The target is a Gcp-like domain-containing protein from Candidatus Berkelbacteria, possibly a single domain of it: MKAKIIINTCENPATIKYCKNGELVSLISWDQKKDKADSLILKIDRLLRTKHLTPADVDFEIDEFCPSGSYTGHRIGVSVVNAINFSFGHKKRFSARYGMEPKITKKSSNYRS

The starting design is a 76-residue minibinder with four helices: SRLKRFVRGIVKQAEKMPDAGMAVDDVHIVLRDLYGAVAKELGLTNPEIDAAVARPSLTRDEVIRLARLFYRLLNQ

Computed backbone of the complex, before any changes:
Amino acid sequence: MKAKIIINTCENPATIKYCKNGELVSLISWDQKKDKADSLILKIDRLLRTKHLTPADVDFEIDEFCPSGSYTGHRIGVSVVNAINFSFGHKKRFSARYGMEPKITKKSSNYRS
Amino acid sequence: SRLKRFVRGIVKQAEKMPDAGMAVDDVHIVLRDLYGAVAKELGLTNPEIDAAVARPSLTRDEVIRLARLFYRLLNQ
């Protein structure tokens, strides 16, 4: 049976959803600005212990695109998922993208060179 | 114990990453988040780690040093 953990730290409140066979089984939610005491990794570890799972048993997912919200929270979420996937043998990696990121691809002419 | 194993895995990742600048930033962010939780829960602080997590970015060697210091802190 396929277990998934879906992380959203772009929005506030942030959430961790545990899904089994496409159905939401558990939801953890917190205010990222007020609840700075618990790391995302520790929240994930507690959920896994409660469900008697290891990180190797779970497919971790995060939406790569944060159109608006907590860009710092989003980067933490993506970084945590990548670190868990590396440490426990999953090959999946995610790249954070942001809706408010300025476009720095202006190709100013190199006329002065 | 699971935390120590996870941190050890992070150290190994940092040491193996030949050109993983994005992965370096990932490790820095993860260690900052985890250190904040450990400091509260265990009452442990380290001024070198405090300084490293406060910086906006670290080089690869700096991240490896941070990960090793954090692992050492957890083993005291």

The site on the target is mostly helical. Ile41, Leu42, Ile76, Val80, Ala83, Phe86 and Phe88 provide hydrophobic surface, accompanied by polar residues such as Ser39, Asp45, Arg75 and Ser79. The binder faces this site with its first two helices. All structures here are predicted, and each outcome comes from a computed assessment of the modelled interface, not from measurement. Each round makes substitutions in the best binder so far, called the reference.

Round 1 combines Asp26→Thr and Ile29→Phe in helix 2 and is computed to be unfavorable. In the reference, binder Asp26 lies against target Ser79 and hydrogen-bonds to target Asn82, while binder Ile29 rests on target Arg75, Ile76 and Ser79. The variant cannot be placed reliably, so either the lost carboxylate or the bulkier ring could be responsible.

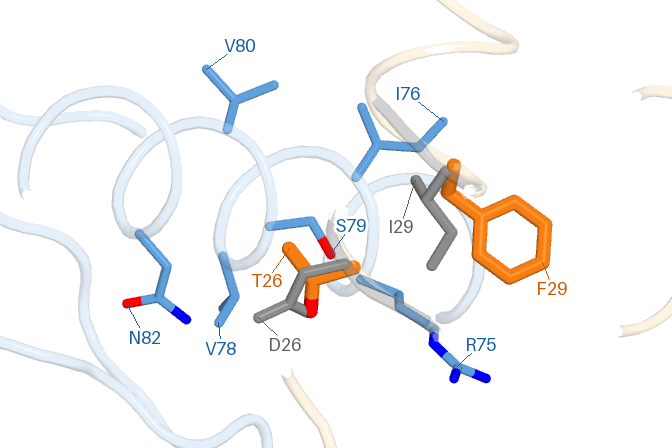
Asp26→Thr and Ile29→Phe are overlaid on the reference pose near target Arg75, Ile76, Ser79 and Asn82, with old side chains gray, new ones orange and target residues blue. Each close-up shows one of several predicted models, with close polar atoms joined by dashes; the text counts only contacts that most of the models share.

Round 2, with Asp26→Ser and Glu41→Tyr in helix 2, is also computed to be unfavorable. Binder Glu41 only grazes target Leu42 in the reference, and the variant's position is again uncertain. Both rounds remove binder Asp26, which suggests that it matters, although neither isolates it.

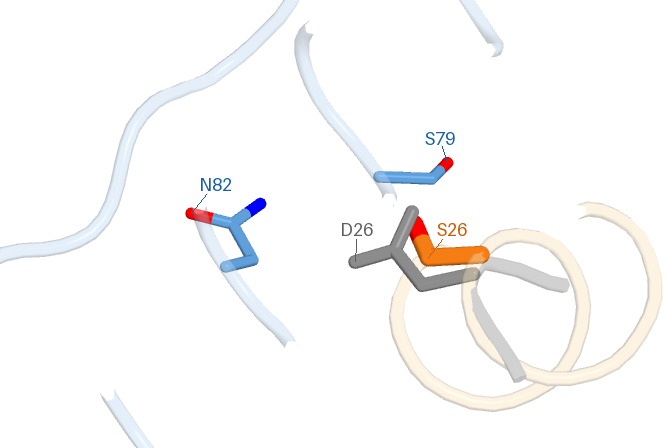
Asp26→Ser is overlaid on the reference pose beside target Ser79 and Asn82.

Round 3 pairs Asp19→Glu in helix 1 with Leu44→Glu in a loop, and the computed effect is favorable. Neither position holds a contact with the target before or after. Elsewhere, the backbones of binder Phe6 and Asp33 gain hydrogen bonds to target Ser87 and Ser39, respectively, and binder Val30 meets target Ala83. The benefit appears indirect, and both substitutions enter the reference.

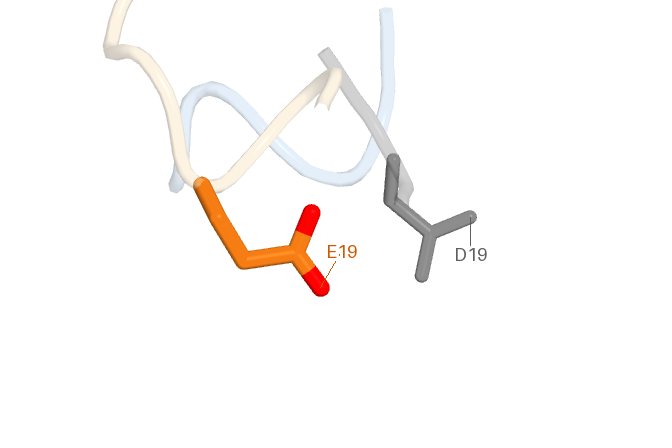
Asp19→Glu is shown in the new pose, with no target residue close enough to draw.

In round 4, Gln13→Glu in helix 1 is computed to be unfavorable. Either side chain lies against target Phe86, but the backbone bond from binder Phe6 to target Ser87 disappears, and binder Asp33 loses its packing against target Ile41 and Val80. Since the shape hardly changes, a negative charge probably suits this aromatic neighborhood less well than a neutral amide.

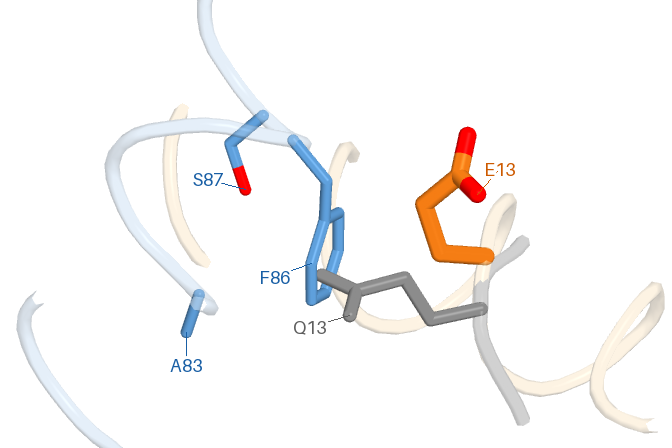
Gln13→Glu is shown with target Ala83, Phe86 and Ser87.

Round 5 introduces Lys12→Ala, Asp50→Thr and Leu73→Phe, in helices 1, 3 and 4, and is computed to be strongly favorable. Binder Lys12 had only brushed target Phe86, and none of the new residues engages the target. However, binder Phe6 now reaches target Ile44, Asp45 and Leu48, while binder Arg2 loses both its salt bridge to target Asp45 and its proximity to the like-charged target Arg49. Better burial of the ring may explain the gain, which cannot be assigned to one substitution. All three are carried forward.

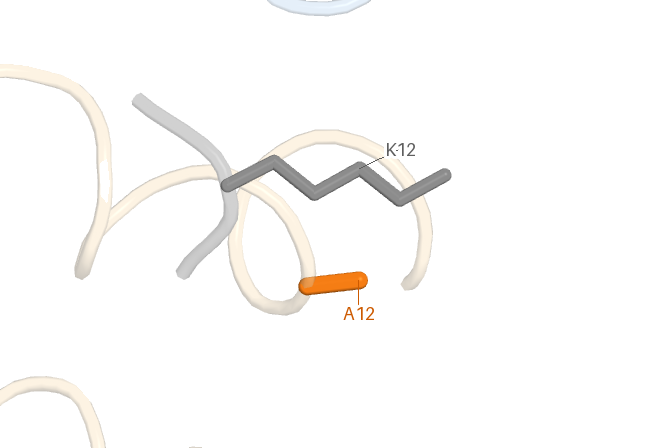
Lys12→Ala is shown in the new pose, without nearby target residues.

In round 6, the computed effect of Met17→Val in helix 1 is strongly unfavorable. Methionine reaches target Ala83 and Phe86, whereas the shorter, branched valine holds neither. Binder Phe6 also withdraws from target Ile44 and Leu48, suggesting that the loss is felt along the helix.

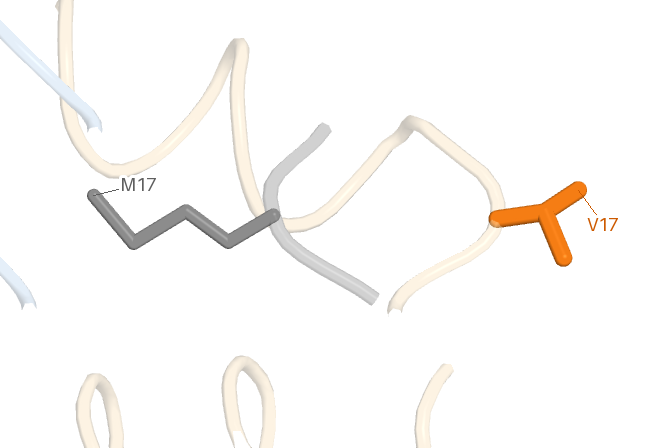
Met17→Val is shown in the variant's pose, with no target residue in drawing range.

Round 7 brings together Ile10→Leu in helix 1 and Asp25→Leu and Asp26→Ser in helix 2, and is computed to be strongly unfavorable. In the reference, binder Ile10 sits against target Ile41 and Phe88, and binder Asp25 skims target Arg75. Binder Asp26 by now forms a salt bridge with that arginine and a hydrogen bond to target Ser79. The variant has no dependable placement, but removing both acids near a positive charge is a plausible cost.

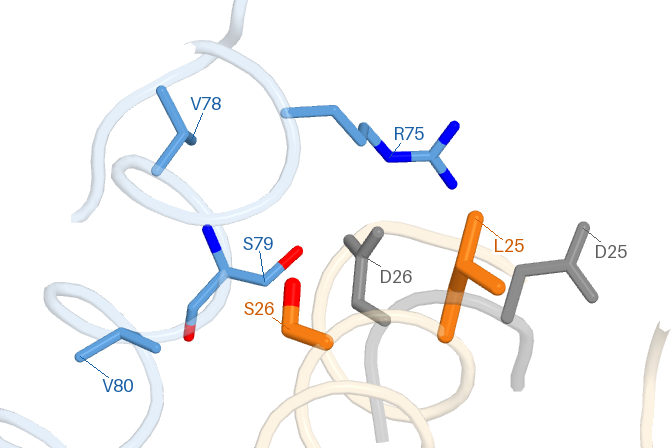
Asp25→Leu and Asp26→Ser are overlaid on the reference pose near target Arg75 and Ser79.

Round 8 makes Phe6→Ile in helix 1 and Asp33→Ser in helix 2, with a strongly unfavorable computed result. Isoleucine keeps target Ile84 and Phe88 but misses target Ile41, Ile44, Asp45, Leu48 and Pro55, which the ring also covers. Serine gives up the aspartate's hydrogen bonds to target Ser39 and the backbone of target Leu40 and Ile41. A hydrophobic anchor and a polar one thus seem to be weakened together.

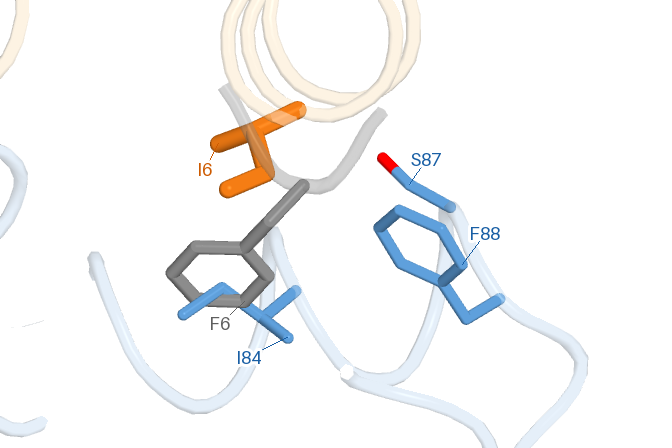
Phe6→Ile is shown in the variant's pose with target Ile84, Ser87 and Phe88.

Met17→Leu, in round 9, is computed to be strongly unfavorable. Like valine, leucine loses target Ala83 and Phe86, and here binder Asp33 also loses its hydrogen bonds to target Ser39. Hydrophobicity alone appears insufficient at binder position 17, where the reach and flexibility of an unbranched chain probably matter.

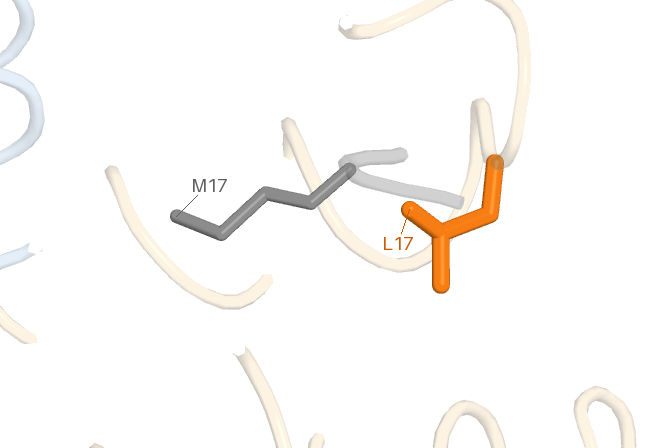
Met17→Leu is shown in the variant's pose, with no target residue near enough to include.

Round 10 combines Asp26→Glu and Val30→His in helix 2 and is computed to be strongly unfavorable. Binder Val30 normally fits against target Ser79, Val80 and Ala83. Histidine may be too large and polar there, and glutamate, though still acidic, may overshoot target Arg75 and Ser79. With no trustworthy model of this complex, both explanations remain tentative.

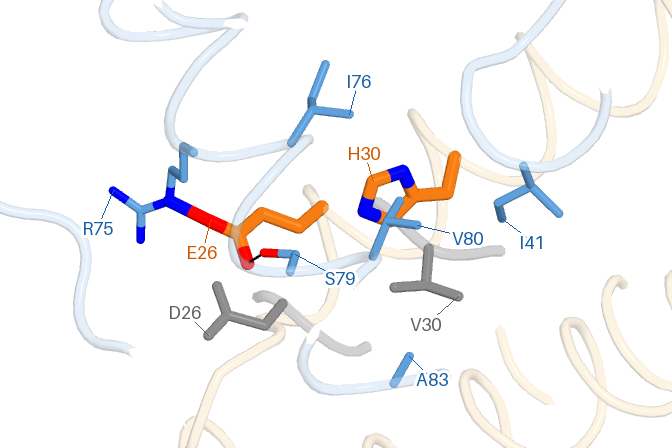
Asp26→Glu and Val30→His are shown with target Arg75, Ser79, Val80 and Ala83.

In round 11, Gly9→Ala in helix 1 and Leu34→Val in helix 2 are together computed to be strongly unfavorable. The added methyl group meets target Phe88, and valine retains the contact with target Ile41, yet binder Ile10 loses both of these partners. Small changes in volume may therefore disturb the packing of a neighbor.

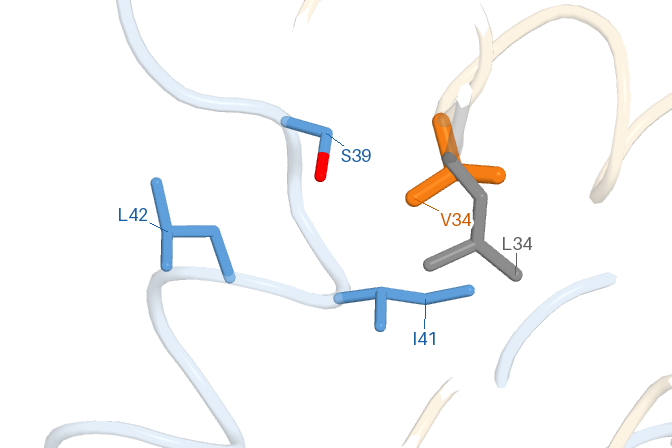
Leu34→Val is shown with target Ser39, Ile41 and Leu42.

For Gly36→Leu in helix 2, round 12 gives a strongly unfavorable computed result. Neither residue has a lasting contact with the target, so local contacts offer no explanation. Binder Phe6 loses target Ile44 and Leu48, and binder Ile10 loses target Ile41, which points to an indirect change in how helix 1 sits.

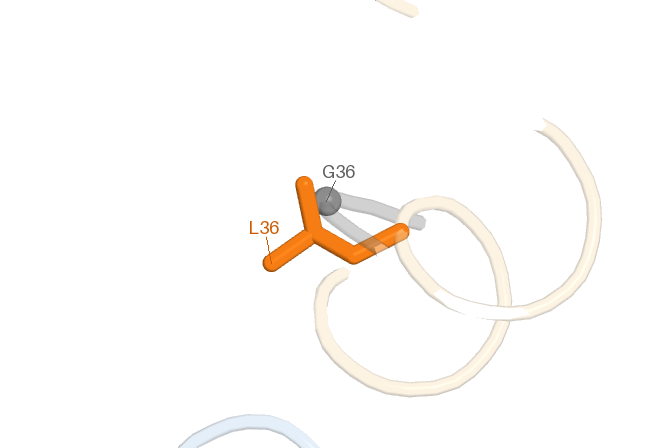
Gly36→Leu is shown without target residues, none being close.

Round 13 makes Lys4→Glu in helix 1 with Ile29→Leu and Asp33→Lys in helix 2, and is computed to be strongly unfavorable. A marginal contact with target Arg49 disappears, and leucine keeps target Ile76 and Ser79 but not Arg75. The new lysine lies against target Ile76, leaving the hydrogen bonds to target residues 39 to 41 unmade, and the binder shifts. Lysine cannot accept hydrogen bonds from backbone amides as a carboxylate does, which probably contributes.

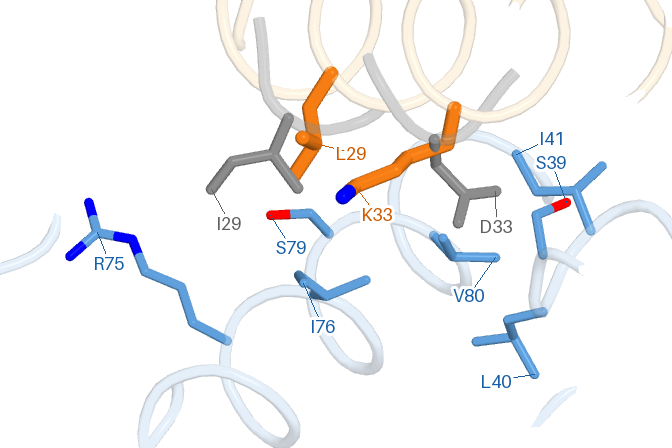
Ile29→Leu and Asp33→Lys are shown with target Ser39, Leu40, Ile41, Arg75 and Ile76.

In round 14, Lys4→Trp is computed to be neutral, and the reference is retained. Lysine scarcely reaches target Arg49, and tryptophan finds no stable partner. A large hydrophobic group seems to add little at this peripheral position.

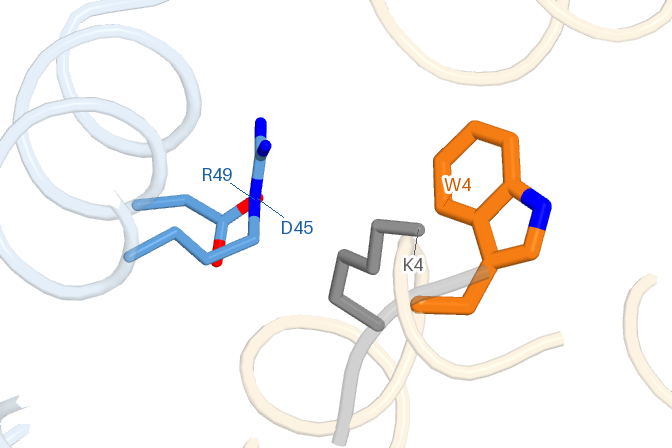
Lys4→Trp is shown with target Asp45 and Arg49.

Round 15 combines Ile10→Thr, Ile29→Met and Asp33→Leu, and the computed effect is strongly unfavorable. Threonine trades packing against target Ile41 and Phe88 for a hydrogen bond to target Ser87, while methionine keeps target Arg75 and Ile76. Leucine touches target Ala37 but cannot reproduce the aspartate's hydrogen bonds. The binder moves, and its Phe6 leaves target Ile44, Asp45 and Leu48. Loss of binder Asp33 is again a likely, though not isolated, cause.

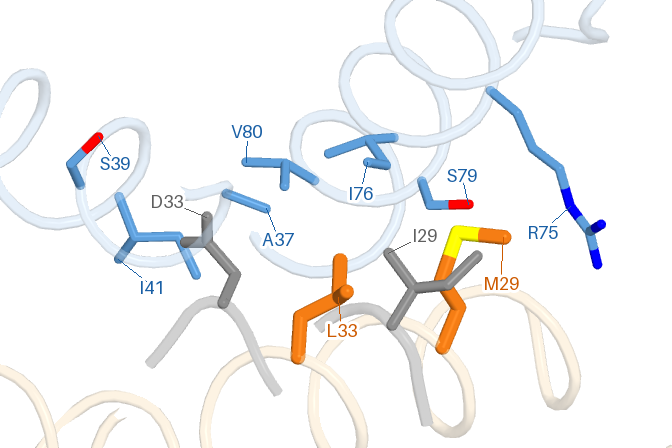
Ile29→Met and Asp33→Leu are shown with target Ala37, Ser39, Arg75 and Ile76.

In round 16, Pro18→Leu near the end of helix 1 is computed to be favorable and joins the reference. Neither residue engages the target. Nearby, binder Met22 moves from target Asn82 and Ala83 to target Ser79, against which binder Asp26 no longer packs. Replacing proline restores a backbone amide hydrogen and may let the helix end and adjoining loop settle differently.

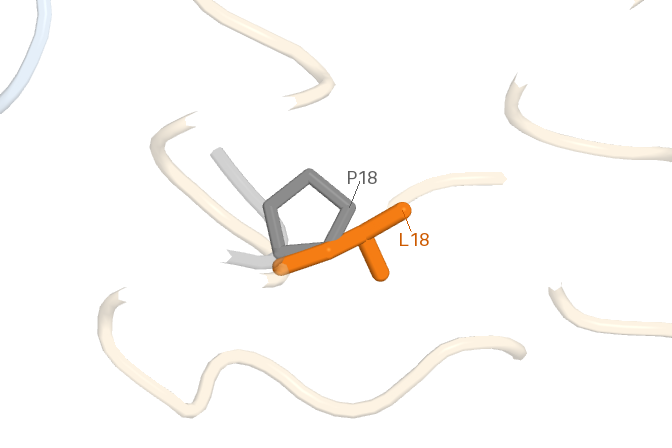
Pro18→Leu is shown with no target residue in range.

Round 17 introduces His28→Phe in helix 2 with Leu69→Ile and Asn75→Ser in helix 4, and is computed to make essentially no difference. None of these positions contacts the target consistently, although binder Val30 gains a contact with target Val80. The substitutions are not kept.

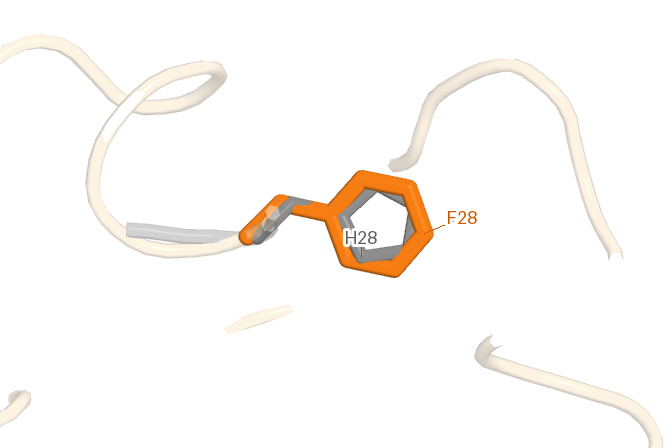
His28→Phe is shown with no neighboring target residue to draw.

In round 18, Gln13→His and Asp25→Glu are computed to be neutral, leaving the reference unchanged. Histidine preserves the contacts with target Phe86 and Ser87, and glutamate stays at the fringe of target Arg75. Set beside round 4, this suggests that binder position 13 accepts a largely uncharged polar side chain more readily than an acid.

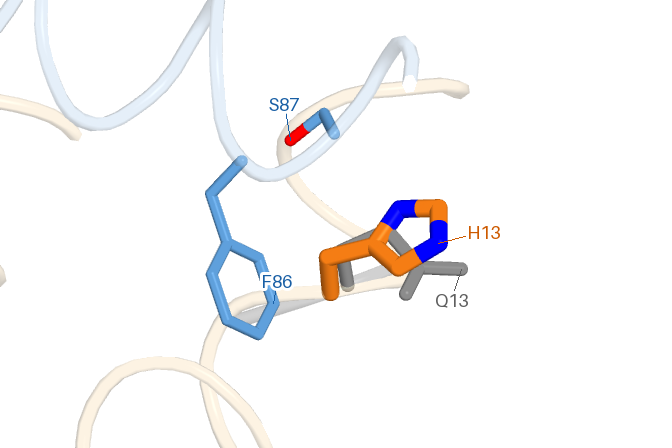
Gln13→His is shown with target Phe86 and Ser87.

Round 19 pairs Lys16→Arg in helix 1 with Lys40→Glu in helix 2; the computed effect is neutral, and neither is adopted. Arginine rests on target Phe86 as lysine did. Glutamate keeps the contact with target Leu42 but replaces a salt bridge to target Asp38 with a like-charge pairing. That bridge may contribute little, unless the two substitutions offset each other.

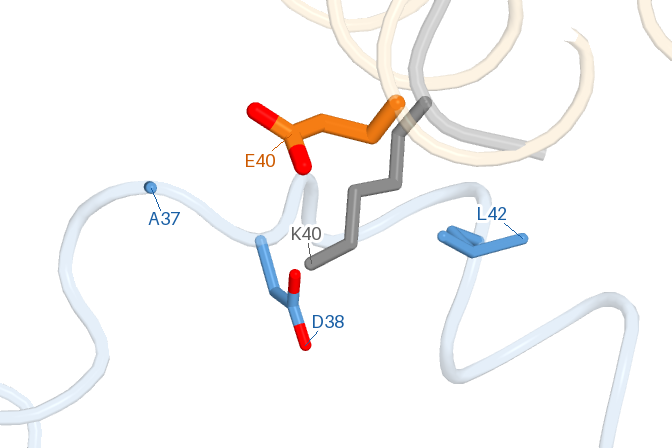
Lys40→Glu is shown with target Ala37, Asp38 and Leu42.

The best design overall is the reference from round 16, carrying Lys12→Ala, Pro18→Leu, Asp19→Glu, Leu44→Glu, Asp50→Thr and Leu73→Phe. It is computed to be far more favorable than the start, and its interface is predicted with confidence.

Its sequence is: SRLKRFVRGIVAQAEKMLEAGMAVDDVHIVLRDLYGAVAKELGETNPEITAAVARPSLTRDEVIRLARLFYRFLNQ

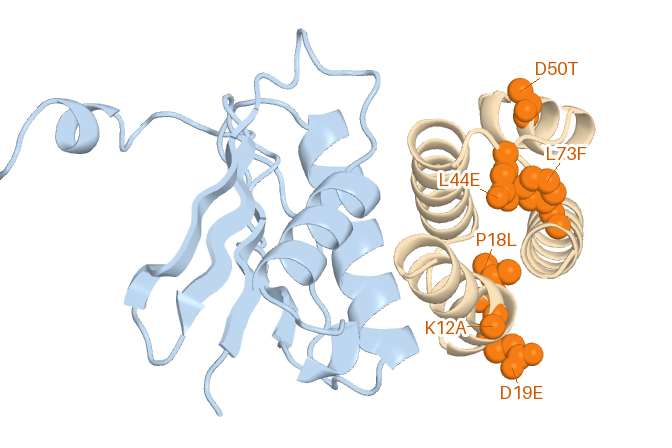
The final complex is shown with the target pale blue, the binder pale orange and the side chains that differ from the start as orange spheres.

Against this target, the predictions favor a first helix with a large aromatic residue at position 6, spanning target Ile41, Ile44, Leu48, Ile84 and Phe88. It is supported by isoleucine at 10, an uncharged polar residue at 13 and methionine at 17, which reaches target Ala83 and Phe86. On the second helix, they favor aspartate at 26 for target Arg75 and Ser79, and aspartate at 33 for target Ser39 and the adjoining backbone, with aliphatic residues at 29, 30 and 34. Among these positions, only 13 and 17 are tested singly, so the other preferences rest on contacts and combined substitutions.

The predictions argue against glutamate at binder position 13, branched replacements at 17, bulk at 36 and loss of either aspartate. Every retained substitution lies outside steady contact with the target, so the favored course is to preserve the contacting side chains and vary the positions that may influence how they are presented.